Mutations in a nanobody designed against a DUF5675 domain

The target is a DUF5675 domain-containing protein from Thermoflexibacter ruber.

Target sequence: MKAYKVEGIYCIQQEEKKEGIDSCKVILNVYHRVSGKPITNGTAFFSNVLKIEILNGQAIGNIPVGKYDIGITNLNSLPFSIKGLKLINKKLVVINCYLGNSLQF

Starting nanobody, numbered sequentially along the chain: EVQLVESGGGLVQAGESLRLSCAASGSTFNIQQMGWYRQPPGKQREGVAAIYRNGIINYAESVKGRFAISKANAKNTVYLQMNSLRPEDTAVYYCKVIRRNVVYWGQGTQVTVSS

Here is the predicted structure of the unmutated complex.
Amino acid sequence: MKAYKVEGIYCIQQEEKKEGIDSCKVILNVYHRVSGKPITNGTAFFSNVLKIEILNGQAIGNIPVGKYDIGITNLNSLPFSIKGLKLINKKLVVINCYLGNSLQF
Amino acid sequence: EVQLVESGGGLVQAGESLRLSCAASGSTFNIQQMGWYRQPPGKQREGVAAIYRNGIINYAESVKGRFAISKANAKNTVYLQMNSLRPEDTAVYYCKVIRRNVVYWGQGTQVTVSS
């Protein structure tokens, strides 16, 4: 497991997938950084190409192969992004994302 | 530093509308997010609506279809159109801005919805 720190903490797992045509299956698991509880709403985006709603703490999709800036928006969280992640054909990529709290004052 | 000025709150009856404004001034380059948050009487502050630099908009489930957030980019001003107001929307409404991962809050404006 390799971790990249870009506006938050994450780790990435990759496995071979037998299915898919020019796509990568991506699972984003989204958590509050301190509590570890799932973040149940918000939007995951892949550059300016596509957006996936966060449902039940996850954003799941088959993403066309390419290089993406991946980010998450949520009402109660600090900005989160991963810069320049290459998604390649017939892979499953699981990213566990830990978002900071922005409601404190 | 970012300074925030909210306006537009008041007393209205259920079913009526209000429009809130929040103008950001000072060091406003690279604002990542502008949004509206509210603190109902006796409760913790909760998110209402936010607009992000990339144009994504998020709403609390309780306000979807009734509230609309918008932004005048040239003025660094965010608006909240609140339609079909309910007594449970009664709260102090706060503007929030995030810039370079620093959170800034406005002073708040009272919205009271009577039945």

All structures and binding effects described here are computed, not measured.

The first design carries p.Tyr52Pro in CDR2, where the tyrosine rests against target Thr73 and hydrogen-bonds to the backbone of target Asn74. It is a much poorer predicted binder than its parent, the starting nanobody. Proline retains only the Thr73 contact, and binder Ile56 and Asn58 lose their hold on that threonine, suggesting that proline distorts the loop.

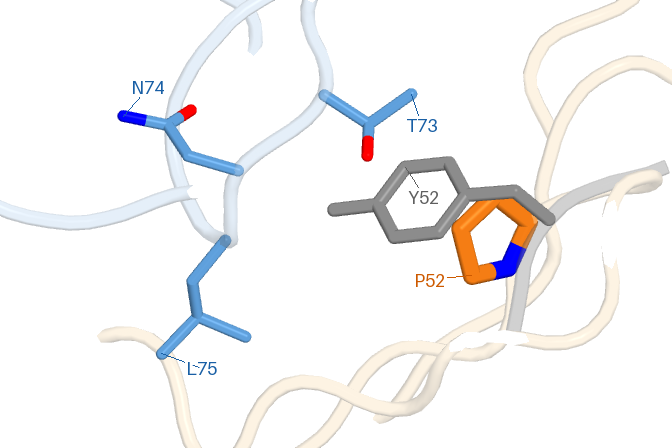
The p.Tyr52Pro site with target Thr73, Asn74 and Leu75, showing the old side chain in gray, the new in orange and target residues in blue. The close-ups each come from a single predicted structure, whose polar contacts are dashed; the text counts only contacts that most of the models share.

Also in CDR2, p.Asn58His replaces an asparagine that hydrogen-bonds to target Thr43 and Thr73 and touches Leu75. The mutation is computed to be favorable, and this design becomes the parent. Histidine lies against target Gly42, Thr73, Asn74 and Leu75 and hydrogen-bonds to the Thr73 backbone and side chain. Its ring probably covers more surface while still serving the polar groups there.

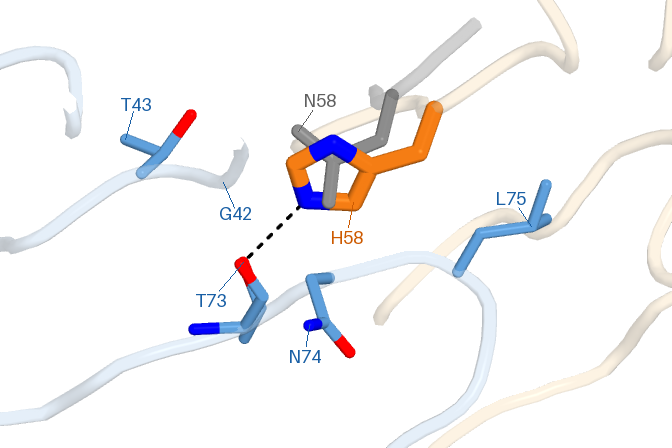
Mutation p.Asn58His with target Gly42, Thr43 and Thr73 to Leu75.

The p.His58Leu mutation exchanges that hydrogen-bonding ring on target Thr73 for an aliphatic branch. The result is a far poorer predicted binder. Leucine still touches target Thr73 through Leu75 but forms no hydrogen bond and misses Gly42, so nonpolar packing alone appears insufficient.

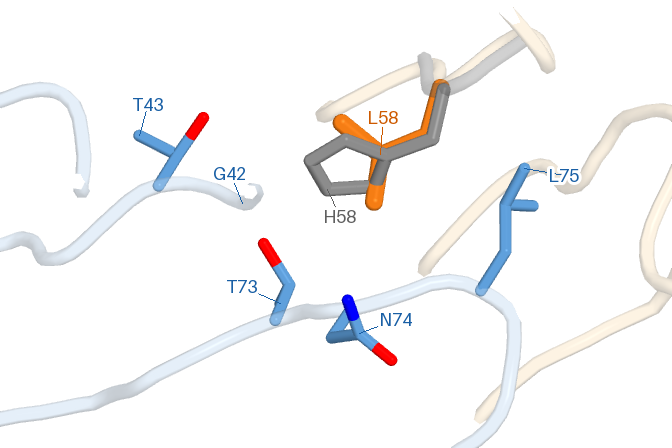
Mutation p.His58Leu with target Gly42, Thr43 and Thr73 to Leu75.

The next design combines p.Tyr52His, at the tyrosine contacting target Thr73 and Asn74, with p.Asn101Gly in CDR3, where the asparagine makes a backbone hydrogen bond with target Val6. It is a better predicted binder and becomes the parent, retaining His58. His52 sits against target Phe45 and Thr73, binder Gln33 takes over hydrogen bonding to the Asn74 backbone, and Gly101 only grazes target Tyr4 and Leu78. The smaller ring may fit better, but neither mutation can be credited separately.

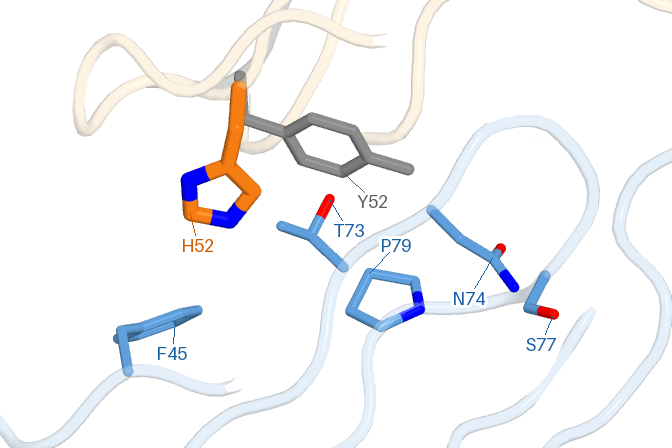
Mutation p.Tyr52His with target Phe45, Thr73, Asn74, Ser77 and Pro79.

In CDR3, p.Ile98Leu alters a side chain resting on target Pro79. The change is computed to be unfavorable. Leucine also meets Pro79, so the contacts do not explain the loss, although isoleucine's branching near the backbone may fit better.

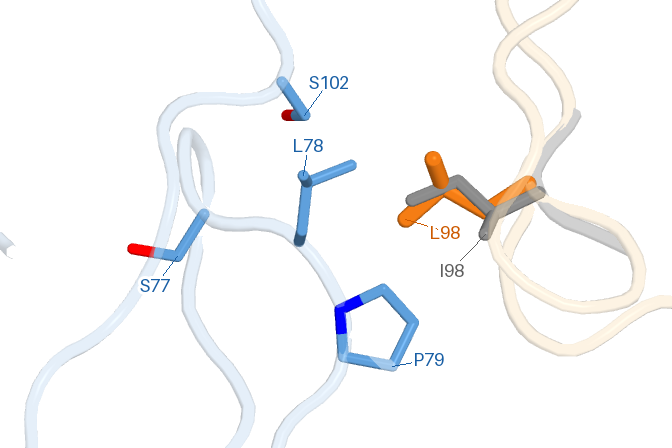
Mutation p.Ile98Leu with target Ser77 to Pro79 and Ser102.

Two CDR3 mutations follow together: p.Lys96Glu, at a lysine hydrogen-bonded to target Ser102, and p.Gly101Val, at the glycine near target Tyr4 and Leu78. The pair is computed to be strongly unfavorable. Glu96 has no stable target contact, while Val101 touches target Glu7. Replacing a long hydrogen-bond donor with an acid is a plausible cause, though it is not isolated.

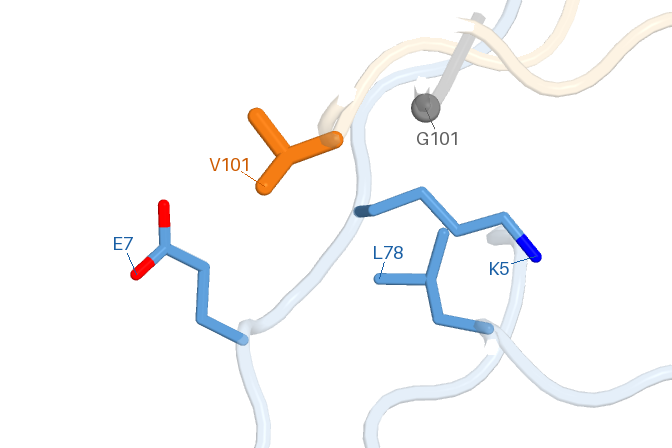
Mutation p.Gly101Val with target Lys5, Glu7 and Leu78.

On its own, p.Gly101Leu adds bulk where glycine scarcely reaches target Tyr4 and Leu78. Predicted binding is essentially unchanged, and the parent is kept. Leucine contacts target Ala3, Tyr4 and Pro79 without evident benefit, which suggests that this position has room to spare and does not require glycine.

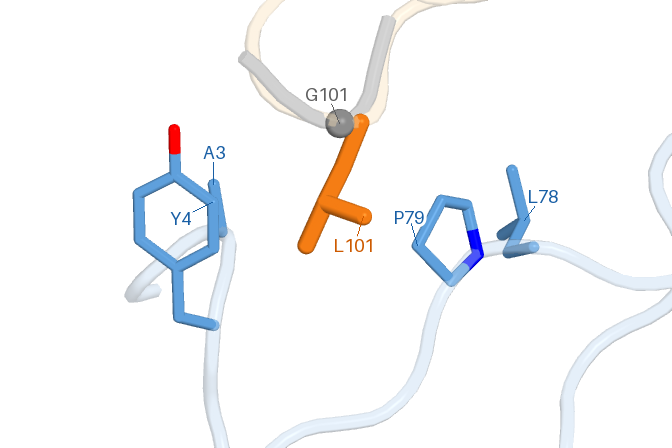
Mutation p.Gly101Leu with target Ala3, Tyr4, Leu78 and Pro79.

With p.Ile98Arg, the isoleucine on target Pro79 gives way to a long, positively charged side chain. This design is a much poorer predicted binder. Arginine still touches Pro79, but binder Gln32 loses that contact and framework Trp105 detaches from target Leu103 and Gln104. A charge probably suits the nonpolar proline ring badly and unsettles nearby contacts.

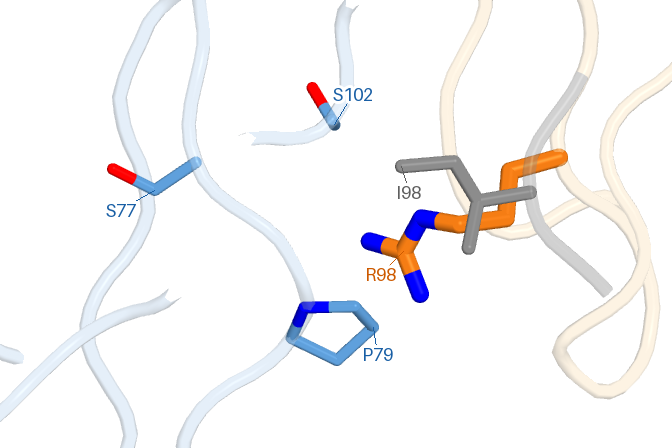
Mutation p.Ile98Arg with target Ser77, Pro79 and Ser102.

Another design pairs p.Gln33Asn, shortening the CDR1 residue bonded to the target Asn74 backbone, with p.Lys96Arg, at the partner of target Ser102. Together they are computed to be unfavorable. Arg96 preserves the Ser102 bond, but Asn33 only brushes target Thr73, and framework Arg45 leaves target Phe105. Asparagine may be too short to reach Asn74, though either mutation could be responsible.

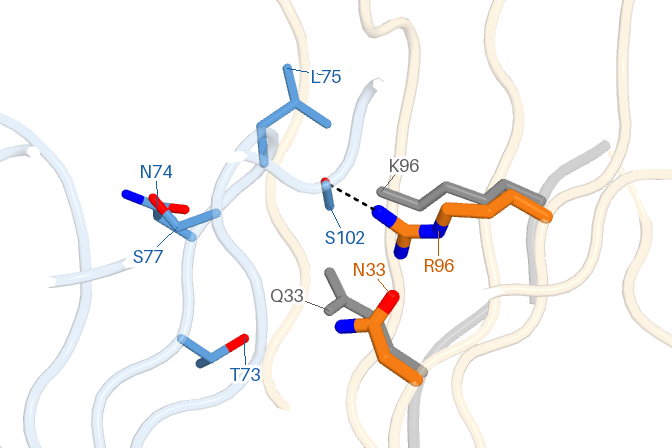
Mutations p.Gln33Asn and p.Lys96Arg with target Thr73 to Leu75, Ser77 and Ser102.

The p.Ile98Glu mutation puts a negative charge in place of the isoleucine covering target Pro79. The computed effect is strongly unfavorable. Glutamate remains against Pro79, while binder Trp105 again loses its bond to the target Gln104 backbone. Since both charges fare badly, the site seems to call for a nonpolar side chain.

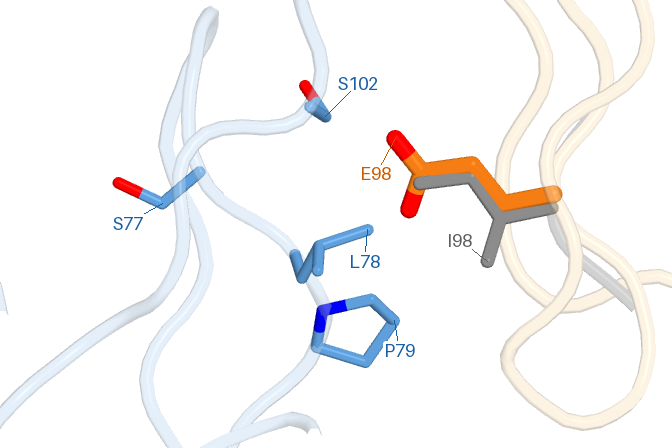
Mutation p.Ile98Glu with target Ser77 to Pro79 and Ser102.

Hydroxyl groups enter through p.Ile98Thr, at the contact with target Pro79, and p.Gly101Ser, beside target Tyr4 and Leu78. The design is a poorer predicted binder. Thr98 stays on Pro79, and binder Ser101 and Gln32 gain hydrogen bonds to target Glu7. These may fail to offset threonine's smaller nonpolar surface, but the two effects are not separated.

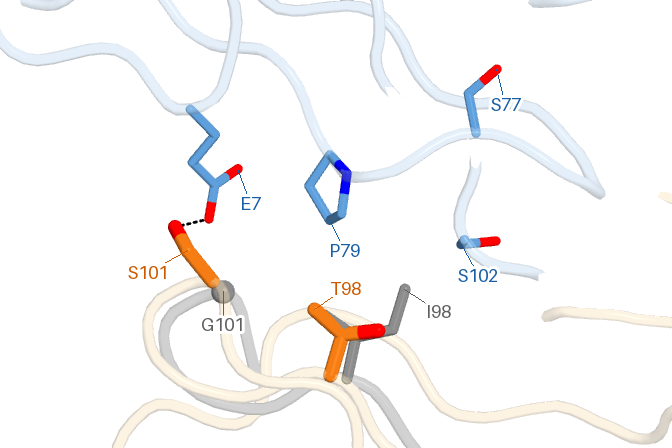
Mutations p.Ile98Thr and p.Gly101Ser with target Glu7, Ser77, Pro79 and Ser102.

In CDR2, p.His58Gln replaces the ring that spans target Gly42 and Thr73 through Leu75 and bonds to the Thr73 backbone. This is computed to be unfavorable, though less so than leucine was in the earlier parent. Glutamine hydrogen-bonds to the target backbone at Thr73 and Leu75 but no longer packs against Gly42 or Leu75. It appears to supply histidine's polarity without its broad, flat surface.

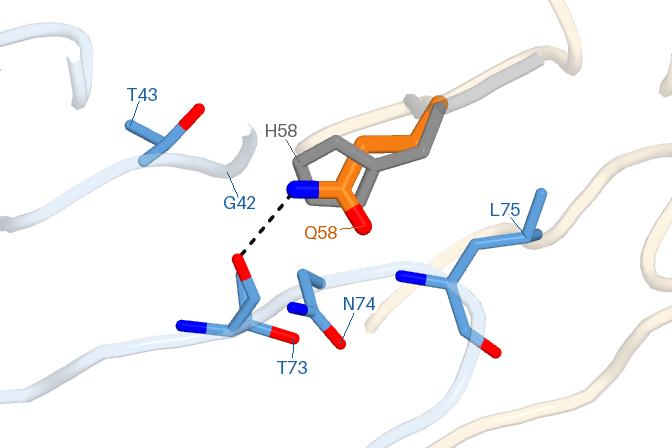
Mutation p.His58Gln with target Gly42, Thr43 and Thr73 to Leu75.

The p.Asn54Ser mutation shortens a CDR2 residue that only skims target Phe45. It is computed to be neutral and is not carried forward. Serine is just as marginal a contact, consistent with a position at the edge of the interface.

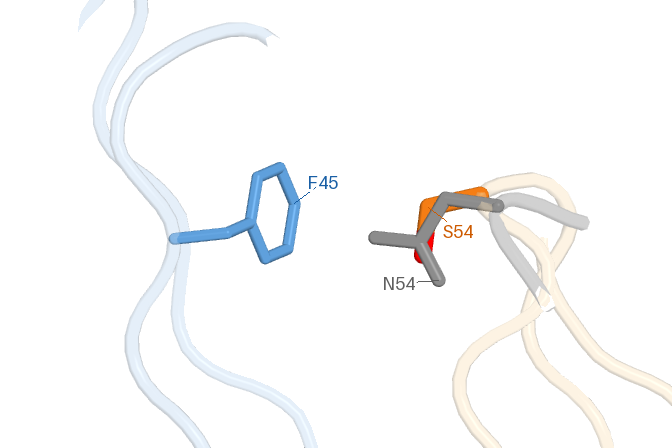
Mutation p.Asn54Ser with target Phe45.

Next, p.Tyr59Pro, at a CDR2 tyrosine hardly in contact with target Leu75, accompanies a repeat of p.Ile98Leu over target Pro79. A poorer predicted binder results. The contacts at both positions are unchanged, and because leucine alone is also computed to be unfavorable, little can be inferred about the proline.

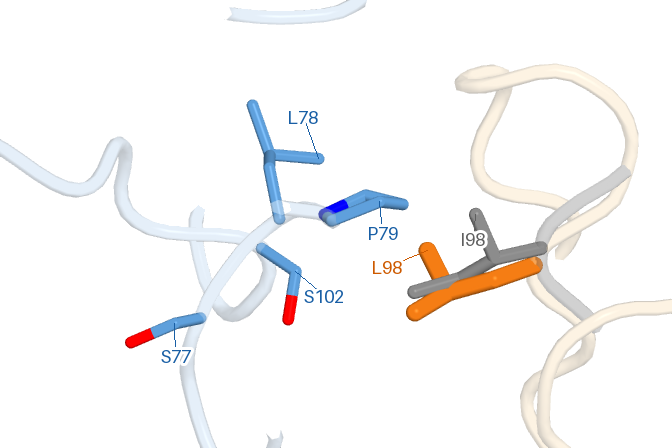
Mutation p.Ile98Leu with target Ser77 to Pro79 and Ser102.

The same two positions, near target Leu75 and on target Pro79, then receive p.Tyr59Ser and p.Ile98Phe. This combination is computed to be unfavorable. Ser59 remains peripheral, while Phe98 extends over target Leu78 as well as Pro79. Binder Gln32 loses Pro79, and Gln33 trades its Asn74 bond for contact with that proline. The bulky ring may displace CDR1, although the serine's share is unknown.

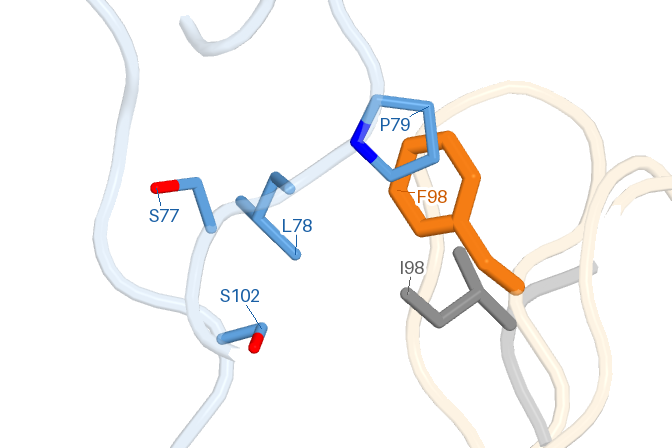
Mutation p.Ile98Phe with target Ser77 to Pro79 and Ser102.

In CDR3, p.Val103Ile enlarges a side chain lying against target Ser102. The design is a comparable predicted binder, so the parent stands. Isoleucine additionally reaches target Leu78, and binder Lys96 bonds to the Ser102 backbone. The extra carbon seems to be accommodated without adding much.

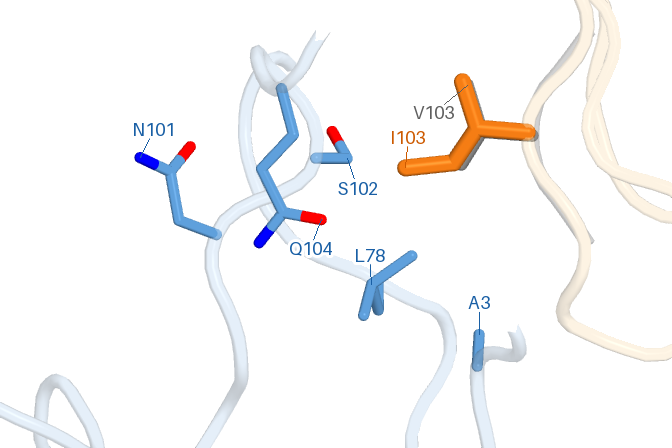
Mutation p.Val103Ile with target Ala3, Leu78, Asn101, Ser102 and Gln104.

With p.His58Met, a flexible nonpolar chain replaces the histidine bonded to the target Thr73 backbone. The mutation is computed to be highly unfavorable. Like leucine, methionine touches target Thr73 through Leu75 but lacks the hydrogen bond and the Gly42 contact, supporting the inference that this site needs polarity as well as packing.

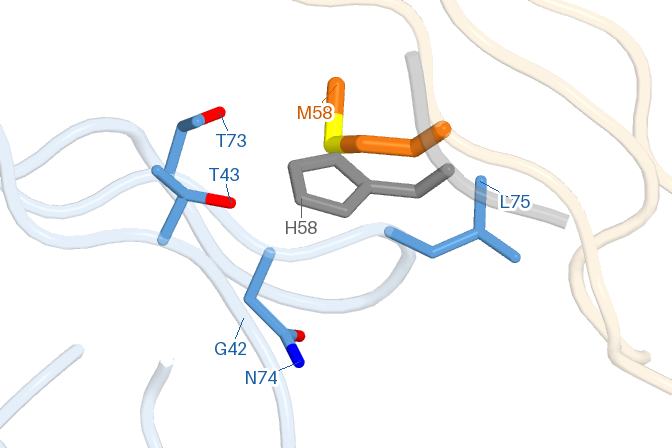
Mutation p.His58Met with target Gly42, Thr43 and Thr73 to Leu75.

The p.Ala50Glu mutation introduces an acid at a small CDR2 residue in slight contact with target Leu75. It yields a far poorer predicted binder. Glutamate packs against Leu75 and hydrogen-bonds to its backbone, but framework Tyr37 loses its own bond there, and binder Gln32 and Gln33 release target Pro79 and Asn74. The larger, charged side chain probably crowds out established interactions.

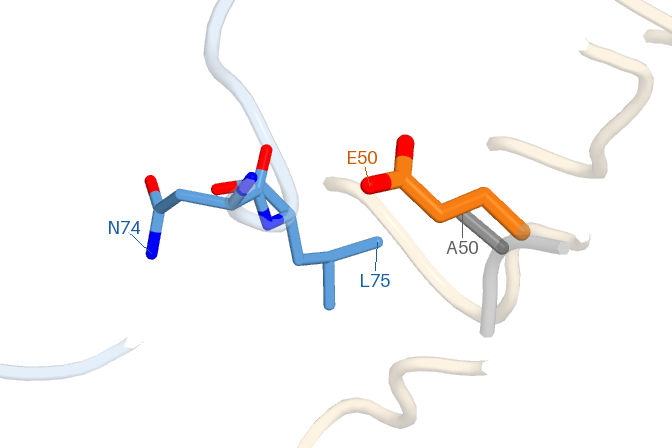
Mutation p.Ala50Glu with target Asn74 and Leu75.

The best design overall carries p.Tyr52His, p.Asn58His and p.Asn101Gly. It is a much better predicted binder than the starting nanobody, and its interface is modelled with confidence.

Its sequence is: EVQLVESGGGLVQAGESLRLSCAASGSTFNIQQMGWYRQPPGKQREGVAAIHRNGIIHYAESVKGRFAISKANAKNTVYLQMNSLRPEDTAVYYCKVIRRGVVYWGQGTQVTVSS

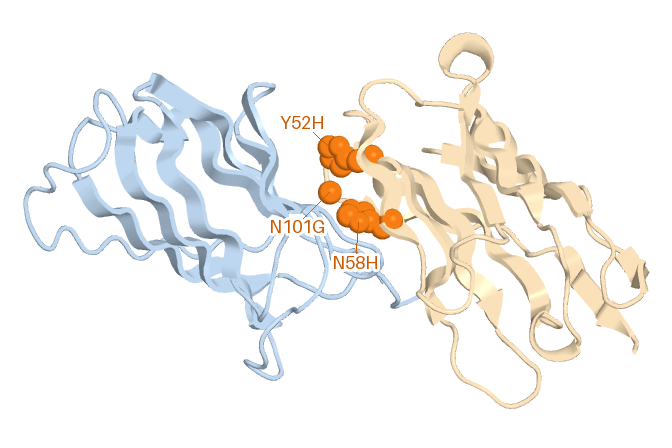
The complete final complex, with the target in pale blue, the binder in pale orange and side chains that differ from the start as orange spheres.

The predictions favor a binder that both covers the target's Thr73 to Leu75 segment and hydrogen-bonds to its backbone. Binder His58 does both, and is preferred to the amides and especially to nonpolar chains. Binder Gln33 and Tyr37 bond to the backbone at Asn74 and Leu75, while His52 and Ile56 cover the strand surface around target Phe45 and Thr73. Over target Pro79, the preference is for a compact nonpolar side chain at binder position 98, with isoleucine the best tried, flanked by Gln32. Along target Ser102 to Phe105, the favored design keeps Lys96 as a hydrogen-bond donor, together with Val103 and framework Arg45 and Trp105.

The predictions argue against proline at binder position 52, glutamate at 50, leucine or methionine at 58 and either charge at 98, and less certainly against an acid at 96. Positions 54, 101 and 103 tolerate the single substitutions tried in the best design, but added contacts there bring no predicted gain.